User: The target is 2-amino-4-hydroxy-6-hydroxymethyldihydropteridine pyrophosphokinase from Verrucomicrobiae.

Target sequence: MTTYLALGSNLGDRLENLREARRRLQRLAQSEIASAALYETDPVDCPAGSPPFLNTVVAFETGLAPLALLRETQQIESDLGRAAREARAVNAPRPVDLDLLVCGDQVQDSAELTLPHPRLHERRFVLAPLRDLAPALVPPTHANPVSILLEICPSPETPPVRIAEQW

Starting minibinder: DRVRRRSRDSRYEYWRTIRIIEKLEEAIKDNEEYLAVMISSGHSKSAIRHPKRQLEFYRRALKRAKKRLARLRRKRRRA

The two are predicted to dock like this:
Amino acid sequence: MTTYLALGSNLGDRLENLREARRRLQRLAQSEIASAALYETDPVDCPAGSPPFLNTVVAFETGLAPLALLRETQQIESDLGRAAREARAVNAPRPVDLDLLVCGDQVQDSAELTLPHPRLHERRFVLAPLRDLAPALVPPTHANPVSILLEICPSPETPPVRIAEQW
Amino acid sequence: DRVRRRSRDSRYEYWRTIRIIEKLEEAIKDNEEYLAVMISSGHSKSAIRHPKRQLEFYRRALKRAKKRLARLRRKRRRA
Repeated sequence: MTTYLALGSNLGDRLENLREARRRLQRLAQSEIASAALYETDPVDCPAGSPPFLNTVVAFETGLAPLALLRETQQIESDLGRAAREARAVNAPRPVDLDLLVCGDQVQDSAELTLPHPRLHERRFVLAPLRDLAPALVPPTHANPVSILLEICPSPETPPVRIAEQW
Repeated sequence: DRVRRRSRDSRYEYWRTIRIIEKLEEAIKDNEEYLAVMISSGHSKSAIRHPKRQLEFYRRALKRAKKRLARLRRKRRRA
């Protein structure tokens, strides 16, 4: 099933963190990973002085069930977090966030996993890169395609800035 | 940098806000129809929770956009 994941990083070498996460995700994929452009966004709901995020979306085919995929993405986050702590002082935050957005036609509504991502339609920093890959996609439980979801998304902050087409 | 300058233009922001309101009104209508079909098809309250939350989110966004438009109209009258 075609799966879409959001990737975000605002600590350390943000680009290398995203590239390493994609390399690890490739082991879970039954297809070559398609990647959206890179976007830089101002941190929202973060402490003052928080560095900007690099955000993107990737897509790939996988045979993993959504919950199994969630566990694998959590393992990738944990492994990259451990490597960062070993290179630096204790309690470093996670260098990358991996969020499941859409897994085929799957609808999940449990304490462990909600699909489509419950805030998909609220996050311009997710919708912009998702539009790069799948502008005509109508996520399950949604009435509109991603291109429209992005257009109507409220904009309380600076829009995400496309900074690189390829990475 | 030209895109950022255009987004600061009050005339551009005024017409952009009008367009956003029109799109939100269409999206709300589409989501109301989608939700009505789900309810008439006998879906449970838990199954309609996602579309219902989405509709409520768009309704709040529409209210905020209308308030923004009212502020922009007052600014234009004073200019």

All structures and outcomes here come from prediction rather than measurement.

The binder's Asp30 hydrogen-bonds to target Asn144. What does Asp30→Leu do?

Model: This mutant is predicted to bind worse. Leucine only grazes target Ala143 and Asn144, and losing the hydrogen bond is the likely cost.

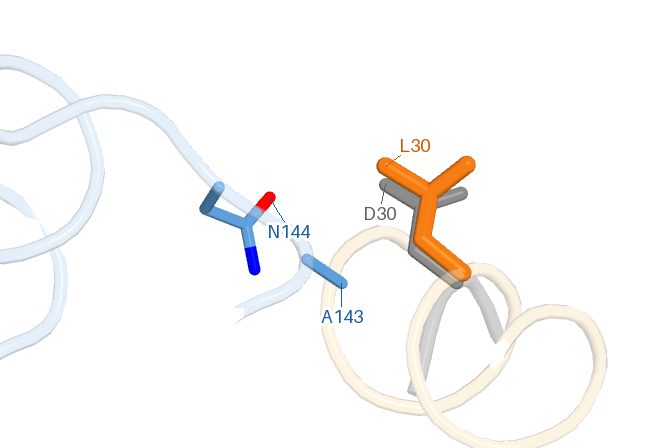
Asp30→Leu beside target Ala143 and Asn144, with the old side chain gray, the new orange and target residues blue. Here and below, any dashes link polar atoms that lie close in one sampled model; the text counts only contacts that most of the models share.

User: Pro51, in the binder's second helix, rests against target Thr141. What about Pro51→Thr?

Model: A predicted gain makes this the incumbent, the best design so far. Threonine hydrogen-bonds to the backbone of target Thr141, perhaps seating the helix better. Binder Tyr34 and Ala61 also reach target His142 and Pro154, respectively.

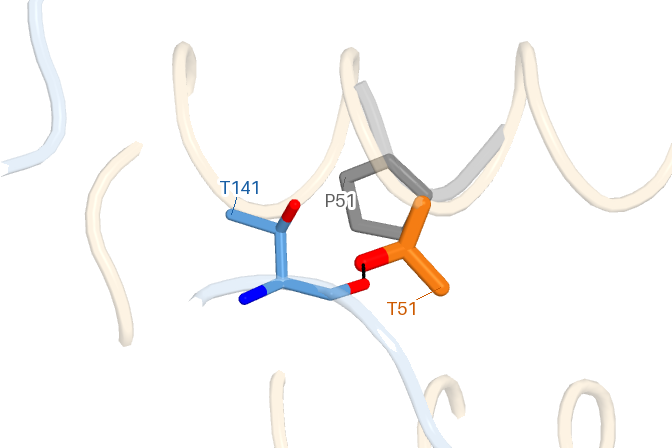
Pro51→Thr beside target Thr141.

User: Binder Phe57 lies against target His121, Glu122 and Pro154. How does Phe57→Tyr fare?

Model: Predicted binding is about the same, so the incumbent stays. Tyrosine keeps those contacts, suggesting that the ring matters and the hydroxyl adds little.

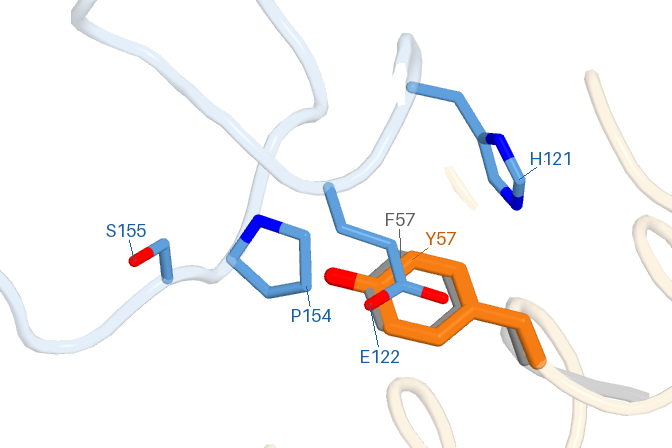
Phe57→Tyr with target His121, Glu122, Pro154 and Ser155.

User: And Phe57→Ile, on that same patch?

Model: By the model, it is far less likely to bind. Isoleucine retains only target Glu122, probably because its shorter, branched chain cannot span the surface a ring covers.

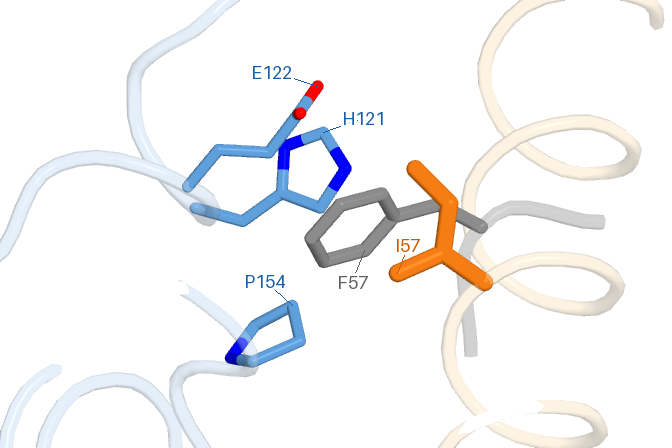
Phe57→Ile with target His121, Glu122 and Pro154.

User: Back at the binder's hydrogen bond to target Asn144, what does Asp30→Asn do?

Model: It is predicted to bind better and becomes the incumbent. The bond survives, so a neutral polar group may suit this spot. Elsewhere, binder Leu24 meets target Ile152, and binder Arg16 no longer sits near the similarly charged target Arg124.

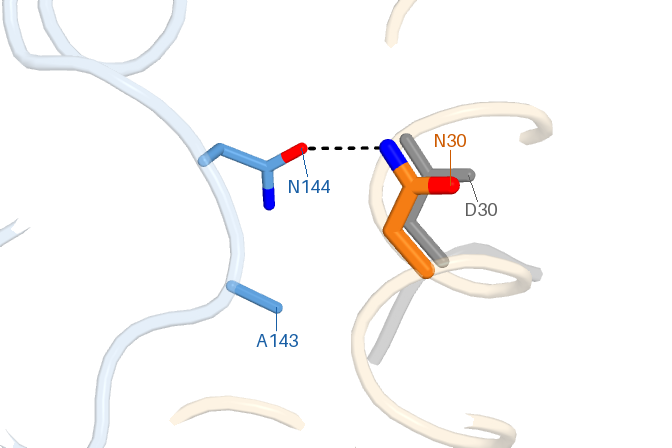
Asp30→Asn beside target Ala143 and Asn144.

User: What about Leu24→Gln, Ala47→Phe and Phe57→Tyr together? Leu24 touches target Ile152, Ala47 skims target Val107 and Thr141, and Phe57 covers its usual patch.

Model: The predicted loss is large. Phe47 settles against target Val107 and Thr141, and Tyr57 keeps the ring's contacts, but Gln24 leaves target Ile152 and only brushes Pro154. Losing that hydrophobic contact may be responsible, though the bulk of Phe47 could also matter.

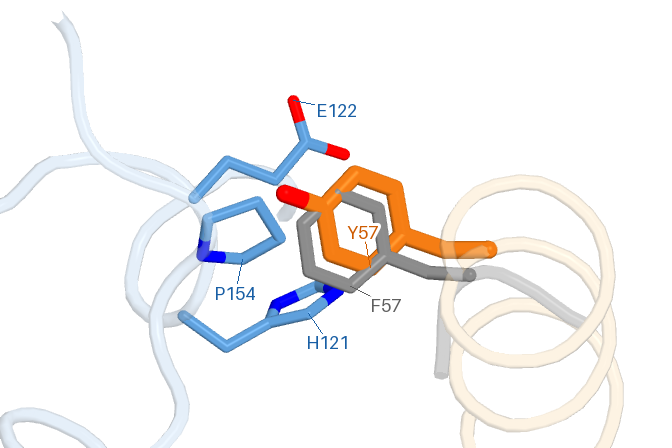
Phe57→Tyr with target His121, Glu122 and Pro154.

User: Suppose Leu24→Gln and Phe57→Tyr come with Lys23→Arg instead? Lys23 leans on target Glu151.

Model: This mutant is also predicted to bind far worse. Arg23 forms a salt bridge with target Glu151 and touches target Ile152, whose backbone hydrogen-bonds to Gln24, while Tyr57 holds its patch. Since Tyr57 alone makes little difference, suspicion falls on the shared Leu24→Gln, although no mutant isolates it.

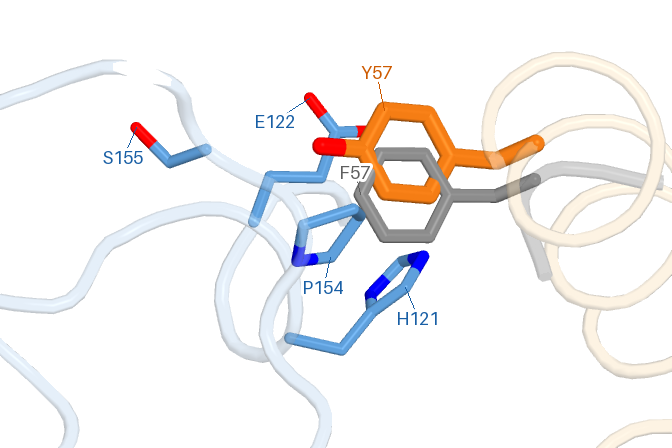
Phe57→Tyr with target His121, Glu122, Pro154 and Ser155.

User: Binder Arg49 forms a salt bridge with target Asp109, while binder Gln54 touches target His121 and hydrogen-bonds to Thr141 and His142. What happens with Arg49→Gln, Gln54→Glu and Phe57→Tyr?

Model: There is a large predicted loss. Gln49 has no lasting contact, and Glu54 keeps both target histidines but loses the bonds to Thr141. Tyr57 retains the ring's contacts. Glutamate lacks the amide's hydrogen-bond donor, which may hurt, but so may the missing salt bridge.

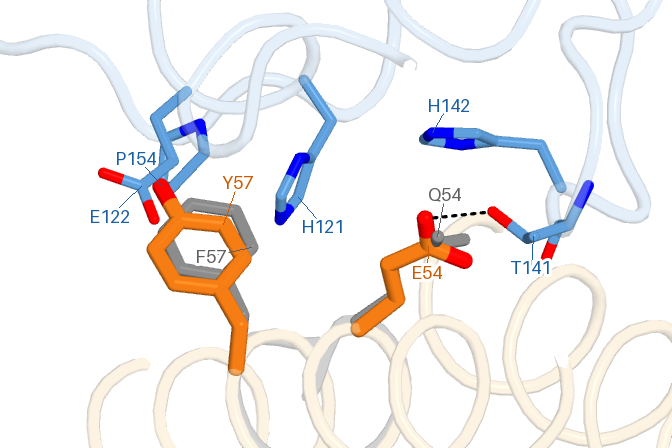
Gln54→Glu and Phe57→Tyr with target His121, Glu122, Thr141, His142 and Pro154.

User: How about Ala27→Val, Gln54→Asn and Tyr58→Phe? Ala27 grazes target Asn144 and Ile152, Gln54 bonds to target Thr141 and His142, and Tyr58 contacts target His121 and Ile152.

Model: This combination is more likely to bind, by the model, and becomes the incumbent. Val27 fits against target Asn144 and Ile152, Asn54 bonds to target His142 and the Thr141 backbone, and Phe58 adds target Leu149. Binder His50 gains target Val107 and the Gln108 backbone. Fuller hydrophobic packing plausibly helps, even though binder Asn30 loses its hydrogen bond and binder Arg16 again nears target Arg124.

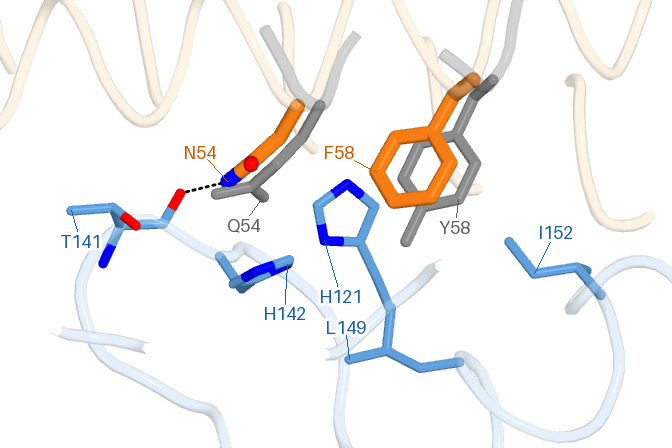
Gln54→Asn and Tyr58→Phe with target His121, Thr141, His142, Leu149 and Ile152.

User: Binder Phe58 now touches target His121, Leu149 and Ile152. What does the reversal Phe58→Tyr do alone?

Model: It is predicted to bind worse. Tyrosine hydrogen-bonds to target His142 but loses Leu149. Neighboring bonds rearrange, and binder Thr51 lets go of target Thr141. This isolates a preference for phenylalanine, probably because accommodating the hydroxyl disturbs a largely hydrophobic fit.

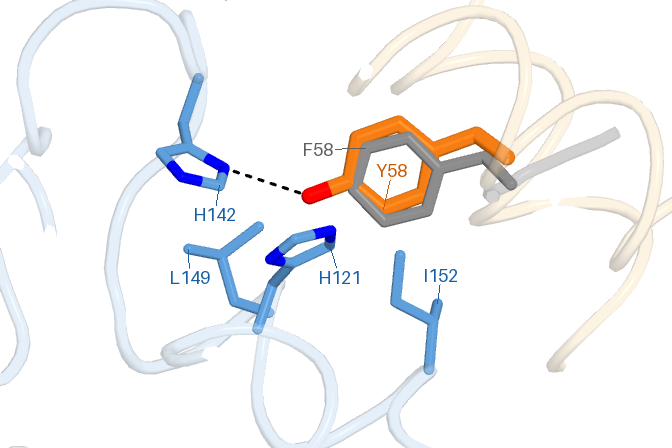
Phe58→Tyr with target His121, His142, Leu149 and Ile152.

User: Arg77, near the binder's C-terminus, has no regular partner on the target. What about Arg77→Ala?

Model: The prediction is essentially unchanged, and Arg77 stays. Alanine finds no partner either, which likely explains the indifference.

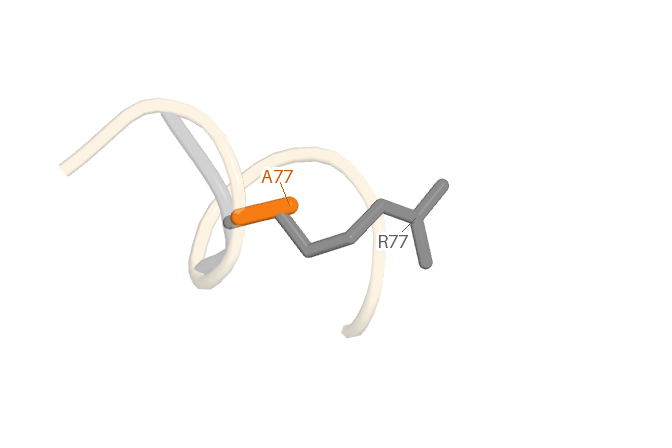
Arg77→Ala, with no target residue near enough to draw.

User: Binder His50 touches target Val107, Asp109 and Thr141 and hydrogen-bonds to the Gln108 backbone. How does His50→Asn fare?

Model: It is about as likely to bind, by the model, so the incumbent stands. Asn50 keeps only target Thr141, to which binder Asn54 gains a hydrogen bond. That may compensate, or the histidine's contacts may contribute little.

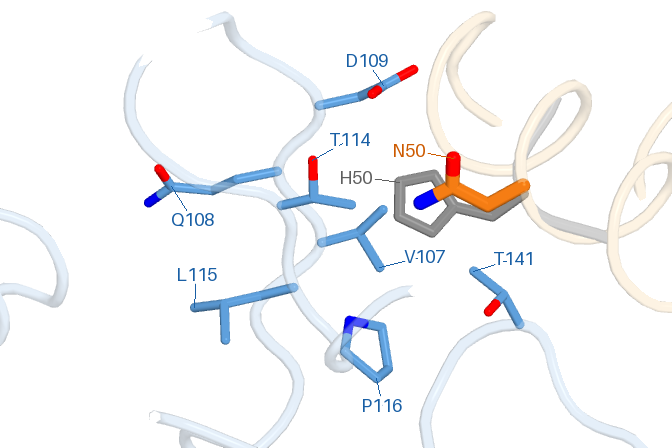
His50→Asn with target residues including Val107, Gln108, Asp109 and Thr141.

User: What of Ala47→Ser, Thr51→Asn and Phe58→Gln? Ala47 skims target Val107 and Thr141, Thr51 bonds to the latter's backbone, and Phe58 sits against target His121, Leu149 and Ile152.

Model: Predicted binding is far worse. The model cannot place this mutant reliably, so its contacts are unknown. Removing the ring from a hydrophobic patch is a plausible cause, but the swaps cannot be separated.

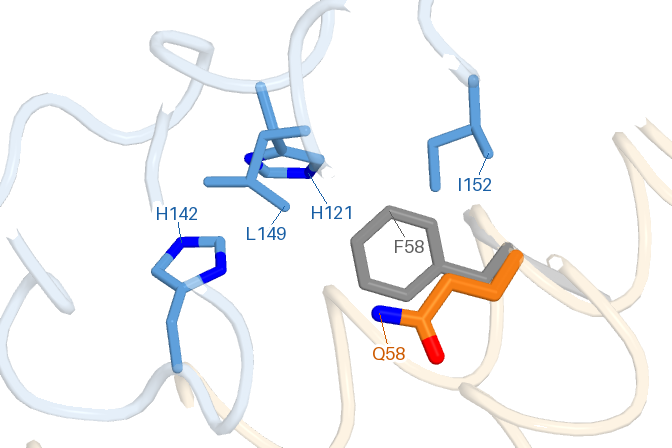
Phe58→Gln laid onto the incumbent's pose, with target His121, His142, Leu149 and Ile152.

User: Binder Ile48 makes no consistent target contact. What does Ile48→Val do?

Model: There is no clear predicted gain or loss, so Ile48 remains. Valine likewise fails to engage the target, and trimming this side chain presumably leaves the interface alone.

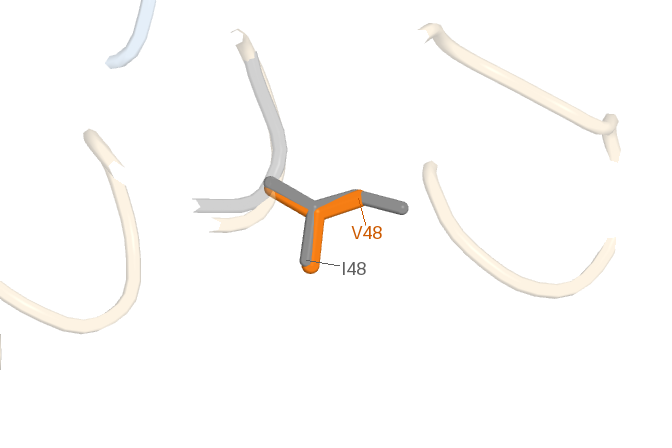
Ile48→Val, with no target residue near enough to draw.

User: And Tyr34→Phe, His50→Lys and Phe57→Ile? Tyr34 lies along target Thr141, His142 and Ala143, His50 meets target Val107 through Asp109 and Thr141, and Phe57 covers target His121, Glu122 and Pro154.

Model: Together they bring a large predicted loss. Phe34 and Lys50 preserve the old contacts, and Lys50 gains a salt bridge to target Asp109 as binder Arg53 loses its own. Ile57 misses target Pro154 and is the likeliest cause, given its large predicted cost alone in an earlier incumbent.

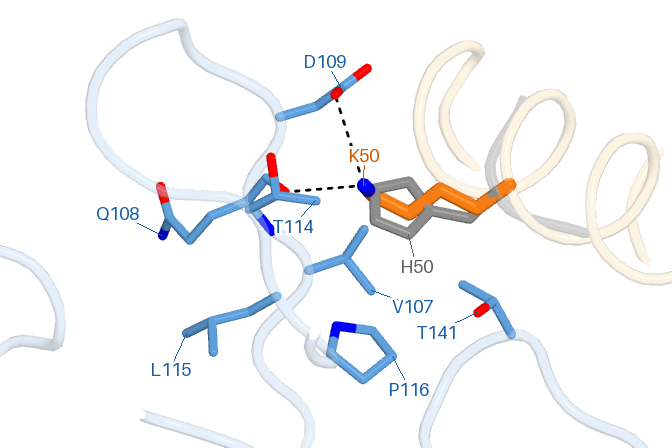
His50→Lys with target residues including Val107, Gln108, Asp109 and Thr141.

User: Which design is best overall?

Model: The incumbent carrying Ala27→Val, Asp30→Asn, Pro51→Thr, Gln54→Asn and Tyr58→Phe. It is predicted to bind far better than the start, with a confidently modelled interface.

Final sequence: DRVRRRSRDSRYEYWRTIRIIEKLEEVIKNNEEYLAVMISSGHSKSAIRHTKRNLEFFRRALKRAKKRLARLRRKRRRA

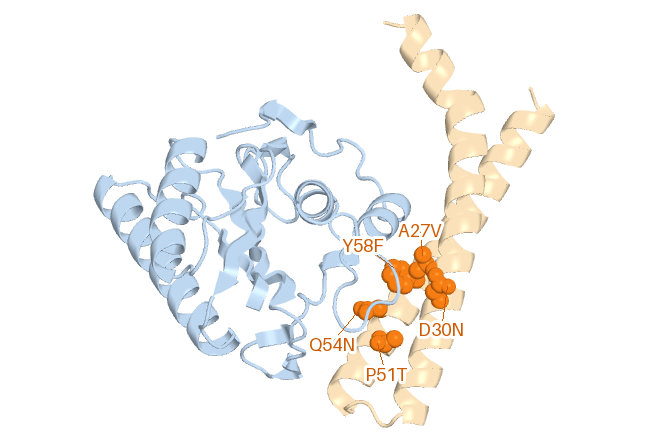
The final complex, with the target pale blue, the binder pale orange and side chains changed from the start as orange spheres.

User: What does this target want from a binder?

Model: The predictions favor hydrophobic packing bordered by neutral hydrogen-bonding groups. On the binder's second helix, that means an aromatic ring at 57 across target His121, Glu122 and Pro154, and phenylalanine at 58 against target Leu149 and Ile152. From the first helix, Leu24 and Val27 also cover target Ile152, though their support comes only from combined swaps.

Along the target loop from Thr141 to Asn144, the predictions favor binder Thr51 and Asn30, although binder Asn31 supplies the final bond to Asn144. An amide at binder position 54 and a ring at 34 also appear to suit this loop. Binder Arg49 and Arg53 pair with target Asp109, but neither is tested alone.

Positions 48, 50 and 77 tolerate the single swaps tried. The predictions argue against leucine at 30, isoleucine at 57 and tyrosine at 58, and less certainly against glutamine at 24 or 58 and glutamate at 54. In these mutants, added polar bonds do not appear to repay lost hydrophobic packing at 24, 57 or 58.